User: A tyrosine on a strand of nuclear transport factor 2 from Blepharisma stoltei lies at the binding site of a 64-residue minibinder.

The target is: MADINTLGLQFAQFYYNGFQTNRESLRVLFNADSMLTFESDQFKGADAIIGKFHSLTAQSIVHHILTLDVQPSTTPGSMIILITGQLQMDQDAPLKFSQVFHLIPSGGSYICTNILFRLNLG

The starting binder is: SSSNKKEFLNFVLEHLQMRIEEVAKHYPPEIKEILEELFEEAKKNKKARKILGDVIQELLEEAQ

Structure prediction before any mutation:
């Protein structure tokens, strides 16, 4: 049996593998009310969010997780996941990023209601 | 891909198992036994998985 931190890591690995290999596979995470903030741009609903993922033009994007923090949120089974890490687009120098997910149980599966992504430029 | 779908299913099943343990903290042991029997079917049947998830959610909300 896994604890909440292990589950958060499993989710993050699924998410980044999907993002790197088949972004359409991530559509199952989103419903009409899901919201993405991506570098100050905001997207609502599965079509808009997946559309944003497809708009990214790098031929390869690889994520490396450096830190992961997980907390249960107010609804049973829900969790907030904070990740910091590095991403590498093509052969460019790695960039630091932060990412937040909020997951809730839905229909024996999960929905990501809120997702935020920010490059840590400084 | 089918690999990514398997990873998501593994995440879902691991989380359901954790939530069964959480239910067990609030209910008699016979409830956990019933949920574990449903969990075995949920591993291979999407409808069973939805039923199990809904039951777990209701039980945990009642315990709040």
């Amino acid at each position: 049996m896994a604890d909440i931190n292990t589950l958060g890591l499993q989710f993050a690995q699924f998410y980044y593998n999907g993002f790197q290999t088949n972004r359409e596979s991530l559509r199952v995470l989103f419903n009409a009310d899901s919201m993405l903030t991506f570098e100050s741009d905001q997207f609502k609903g599965a079509d808009a969010i997946i559309g944003k993922f497809h708009s990214l033009t790098a031929q390869s994007i690889v994520h490396h997780i450096l830190t992961l923090d997980v907390q249960p949120s107010t609804t049973p089974g829900s969790m907030i996941i904070l990740i910091t890490g590095q991403l590498q687009m093509d052969q460019d120098a790695p960039l630091k990023f932060s990412q937040v997910f909020h997951l809730i149980p839905s229909g024996g599966s999960y929905i990501c209601t809120n997702i935020l992504f920010r490059l840590n430029l400084g | 891909s089918s690999s990514n779908k398997k990873e998501f299913l593994n995440f879902v099943l691991e989380h359901l198992q954790m939530r069964i343990e959480e239910v067990a903290k609030h209910y008699p042991p016979e409830i956990k036994e019933i949920l574990e029997e449903l969990f075995e079917e949920a591993k291979k049947n999407k409808k069973a998985r939805k039923i199990l998830g809904d039951v777990i959610q209701e039980l945990l909300e009642e315990a709040q």

How do they meet?

Advisor: All structures and binding effects here are computed, and none is measured. The binder's first helix lies against that tyrosine, Y110, and the target's helical L7, F11 and F14. Its third helix reaches the target's loops at P76 and G107. Each variant is compared with the reference, the best design so far.

User: Binder E14, in the first helix, only grazes target A2, L7 and Q10. Tell me whether E14->L affects binding.

Advisor: It seems to: predicted binding improves. Leucine settles against target A2 and L7, and binder M18 gains contact with target D3. This greasy patch probably suits a hydrocarbon better than a charge. The variant becomes the reference.

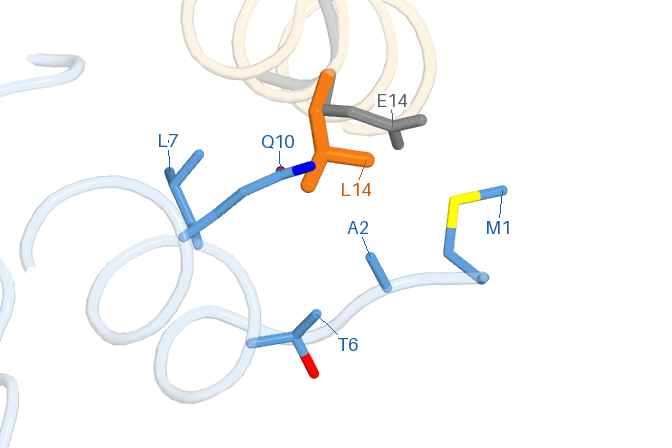
E14->L near target A2, L7 and Q10, with the old side chain gray, the new one orange and target residues blue. Dashes in these pictures mark polar contacts in a single prediction; the description keeps to bonds found in a majority of the models.

User: Binder E7 touches target F14 and hydrogen-bonds to N17. Is E7->M predicted to improve on the reference?

Advisor: Yes, an improvement, and it is kept. Methionine lies along target Q13, F14 and N17, while binder N4 picks up a hydrogen bond to N17. A flexible nonpolar chain likely covers the target's aromatic ring better.

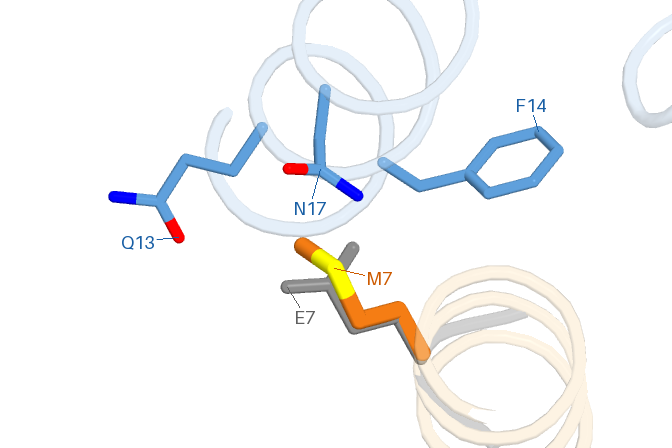
E7->M beside target Q13, F14 and N17.

User: Binder S2 has no steady target contact, V12 touches target S109, and L16 brushes G108. Would S2->N, V12->I and L16->H together tighten or loosen the grip?

Advisor: Loosen it greatly, by prediction, so they are dropped. N2 stays free, I12 adds target Y110, and H16 meets Y110 and hydrogen-bonds to the G108 backbone. Binder F11 loses target Q10. The mostly added contacts don't explain the decline, and no single change can be blamed.

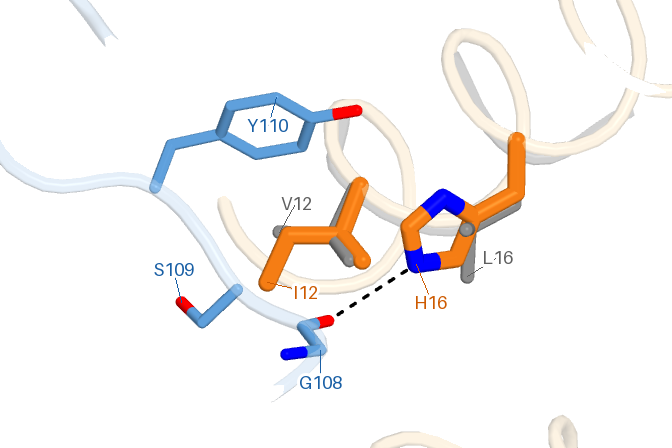
V12->I and L16->H near target G108, S109 and Y110.

User: Binder F8 rests against target F14, V28 and L29. Does F8->V make a weaker binder?

Advisor: Yes, far weaker in the prediction, with no reliable placement on the target. Valine is probably too short to span this hydrophobic patch. F8 stays.

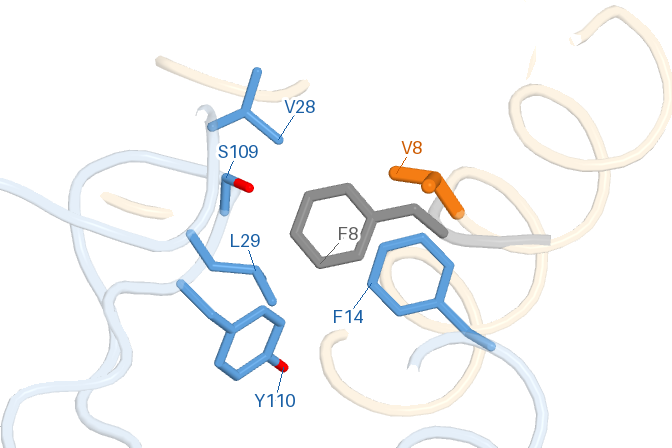
F8->V with target F14, V28 and L29.

User: Binder F11 nestles among target L7, Q10, F11 and Y110. In which direction does F11->D push binding?

Advisor: Steeply downward, as computed, and the way the binder sits becomes uncertain. Aspartate would trade a large ring for a charge in mostly nonpolar surroundings, where shedding its water is likely costly. It is discarded.

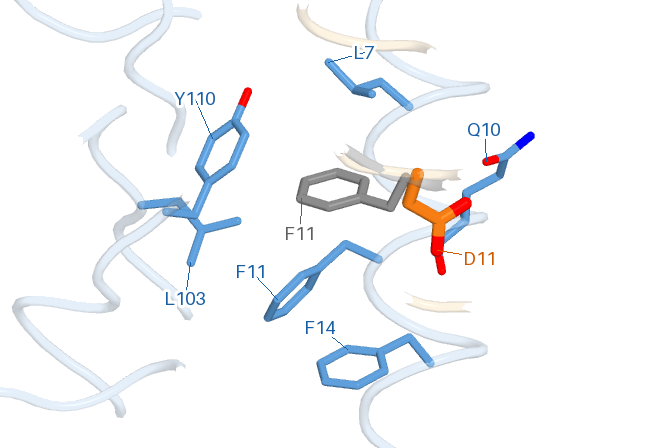
F11->D, laid onto the earlier design's pose, among target L7, Q10, F11 and Y110.

User: F11->Y keeps a ring among those same target residues. Describe the predicted consequence.

Advisor: Decline. Tyrosine retains those neighbors and adds target M79, while binder H15 loses target G77. The pocket seems to prefer a plain ring, perhaps because the hydroxyl crowds it or lacks a partner. Phenylalanine remains.

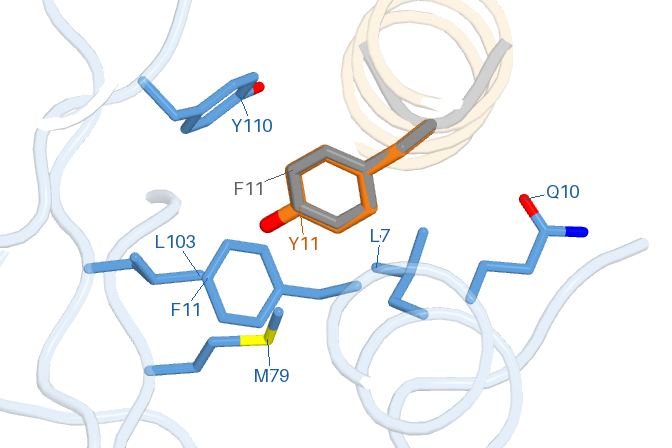
F11->Y among target L7, F11, M79 and Y110.

User: Binder L14 now touches target A2 and L7. Tell me whether L14->F affects binding.

Advisor: It seems to: modelled binding weakens, so leucine stays. The ring reaches target T6 and Q10 as well, yet gains nothing by it. The spot may want a nonpolar side chain of moderate size.

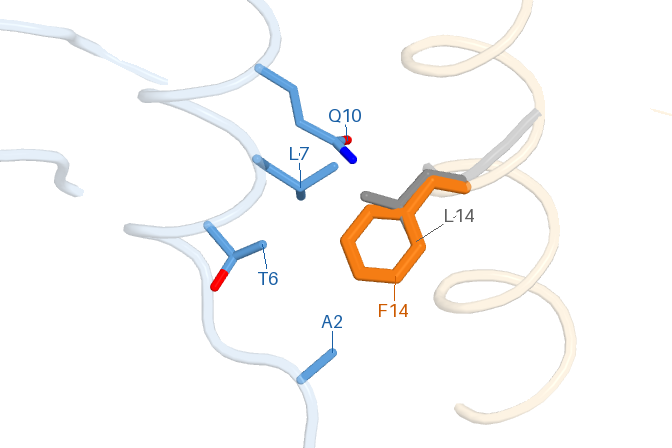
L14->F beside target A2, T6, L7 and Q10.

User: In the third helix, binder E61 leans on target P76. Is E61->L expected to beat the reference?

Advisor: Yes, it is predicted to, and it carries forward. Leucine touches the same proline, whose nonpolar ring probably pairs better with a hydrocarbon than with a carboxylate.

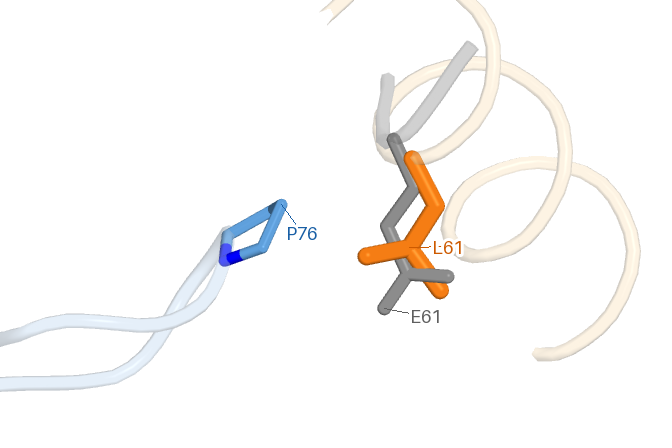
E61->L against target P76.

User: Binder K5 makes no lasting target contact. H15 touches target L7 and G77 and hydrogen-bonds to Y110, and L60 meets P76. Would K5->E, H15->M and L60->A tighten or loosen the grip?

Advisor: Tighten it, the prediction says, and all three enter the reference. E5 stays clear of the target and A60 still meets P76. M15 gives up the hydrogen bond and lies among target L7, M79 and Y110. Methionine plausibly suits that hydrophobic cluster, but the credit belongs to the set.

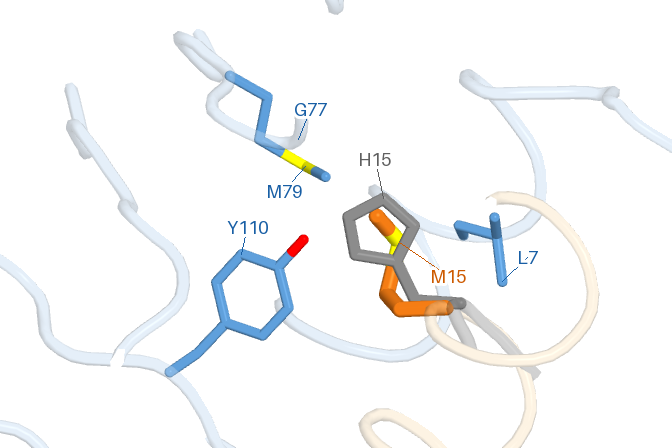
H15->M among target L7, G77, M79 and Y110.

User: Binder L16 still only skims target G108. Does L16->I weaken binding?

Advisor: It is predicted to be about equivalent, so the reference stands. Isoleucine skims G108 too, though binder R19 loses target P105. So marginal a contact probably cannot distinguish these similar side chains.

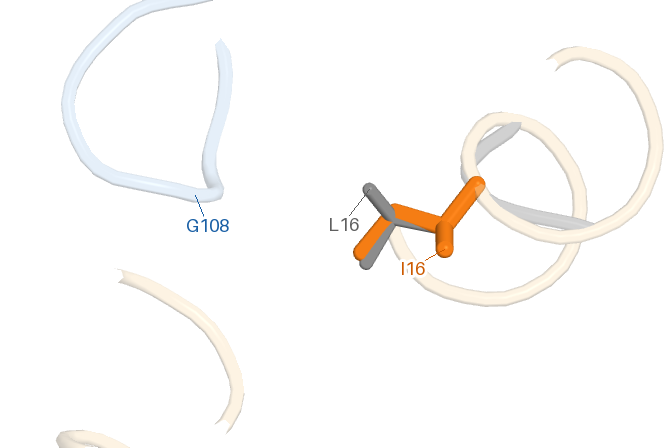
L16->I near target G108.

User: Binder R19 touches target G77 and P105 and hydrogen-bonds to the P76 backbone. Which way does R19->H push binding?

Advisor: Downward, by prediction. Histidine meets target P76 and G77 but loses the hydrogen bond and P105. It likely lacks arginine's reach, and R19 is retained.

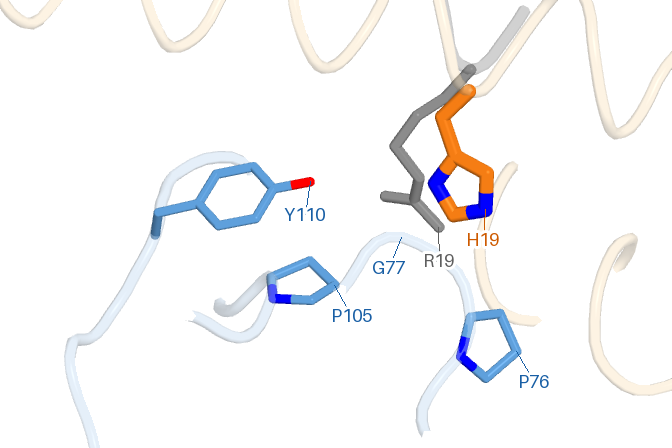
R19->H near target P76, G77 and P105.

User: Binder F8 spans target F14, V28 and L29, L61 touches P76, and the terminal Q64 grazes T74 and P76. What follows from F8->L, L61->D and Q64->Y?

Advisor: Decline, and a large predicted one, so none is kept. L8 holds only target F14, D61 leaves the target, and Y64 rests on P76. Binder R19 also loses its hydrogen bond. Thinner hydrophobic contact at 8 and 61 would fit the earlier variants, though the effects cannot be separated.

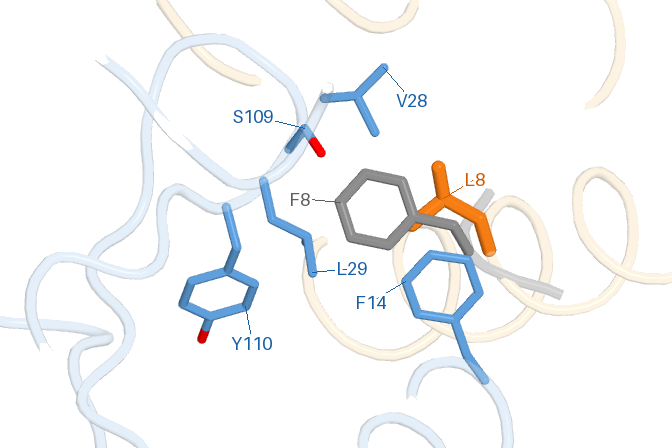
F8->L with target F14, V28 and L29.

User: Binder K50, in the third helix, lies against target G107. Tell me whether K50->L affects binding.

Advisor: It doesn't appear to in the prediction, and lysine stays. Leucine makes the same contact. Glycine has no side chain, so there is probably little for either residue to exploit.

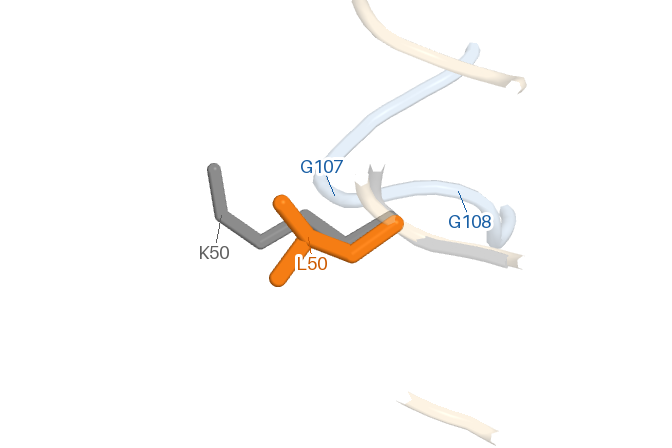
K50->L near target G107 and G108.

User: Binder M7 lines target Q13, F14 and N17, M18 touches L7, and G53 hardly reaches G108. Are M7->Y, M18->V and G53->N together an improvement?

Advisor: No, a predicted step backward, and they are set aside. Y7 loses target Q13, V18 still meets L7, and N53 contacts G108. Binder F11 loses target L7, and R19 loses its hydrogen bond. The first helix may sit less snugly, but the responsible change is unclear.

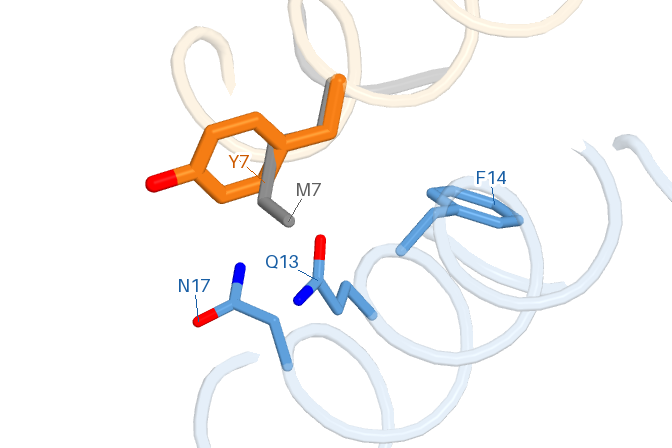
M7->Y beside target Q13, F14 and N17.

User: Binder N10 makes only glancing contact with target Q10. Would N10->T tighten or loosen the grip?

Advisor: Likely neither, as modelled, so the reference is unchanged. Threonine is just as peripheral. Binder M7 gains a backbone hydrogen bond to target Q10, while N4 loses some contact with target N17, and these shifts may offset each other.

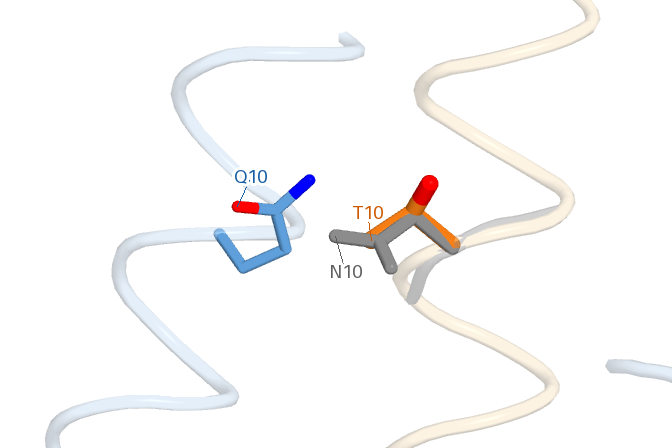
N10->T near target Q10.

User: Binder M15 sits among target L7, M79 and Y110. Does M15->L make a weaker binder?

Advisor: Yes, much weaker by prediction, so methionine stays. Leucine keeps the same neighbors, and binder R19 loses target P105 while Q64 gains P76. These contacts hardly explain so large a drop. Perhaps a branched chain fits poorly where slender methionine can bend.

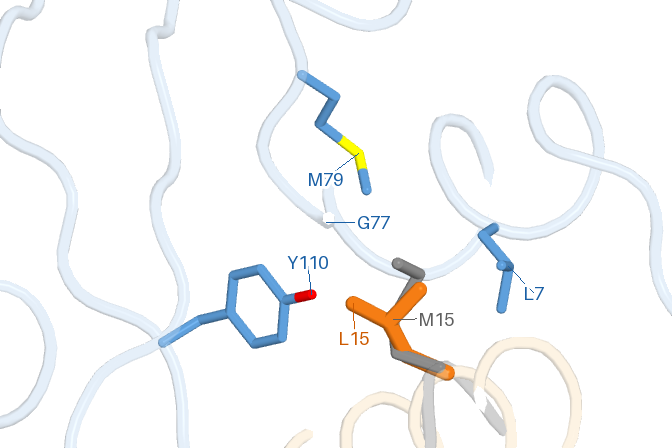
M15->L among target L7, G77, M79 and Y110.

User: Which design is best overall?

Advisor: The one carrying K5->E, E7->M, E14->L, H15->M, L60->A and E61->L. It is predicted to bind far better than the start, with a confidently modelled interface.

Its sequence is: SSSNEKMFLNFVLLMLQMRIEEVAKHYPPEIKEILEELFEEAKKNKKARKILGDVIQELALEAQ

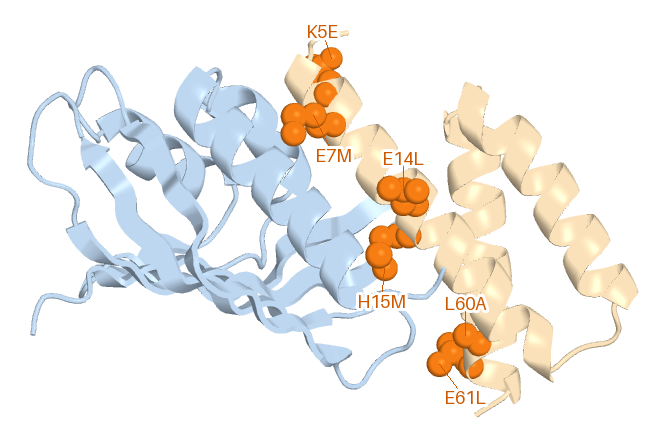
The final complex, with the target pale blue, the binder pale orange and side chains that differ from the start as orange spheres.

User: What does this target want from a binder?

Advisor: The predictions favor a first helix with a closely fitted hydrophobic face. Binder F8 supplies a large ring for target F14, V28 and L29, and binder F11 a plain ring among target L7, F11, L103 and Y110. Around them, methionine suits position 7 over target F14, leucine suits 14 beside target L7, and methionine does far better than leucine at 15, against target M79 and Y110.

At the target's P76 loop, they favor a long hydrogen-bond donor at binder position 19 and a leucine at 61. Binder positions 10, 16 and 50 tolerate the single changes tried.

They argue against shrinking binder position 8, adding a charge or hydroxyl at 11, enlarging 14 to a ring, shortening 19, or leaving glutamate at 7, 14 or 61. Shape and chemistry appear to matter more than touching additional target residues.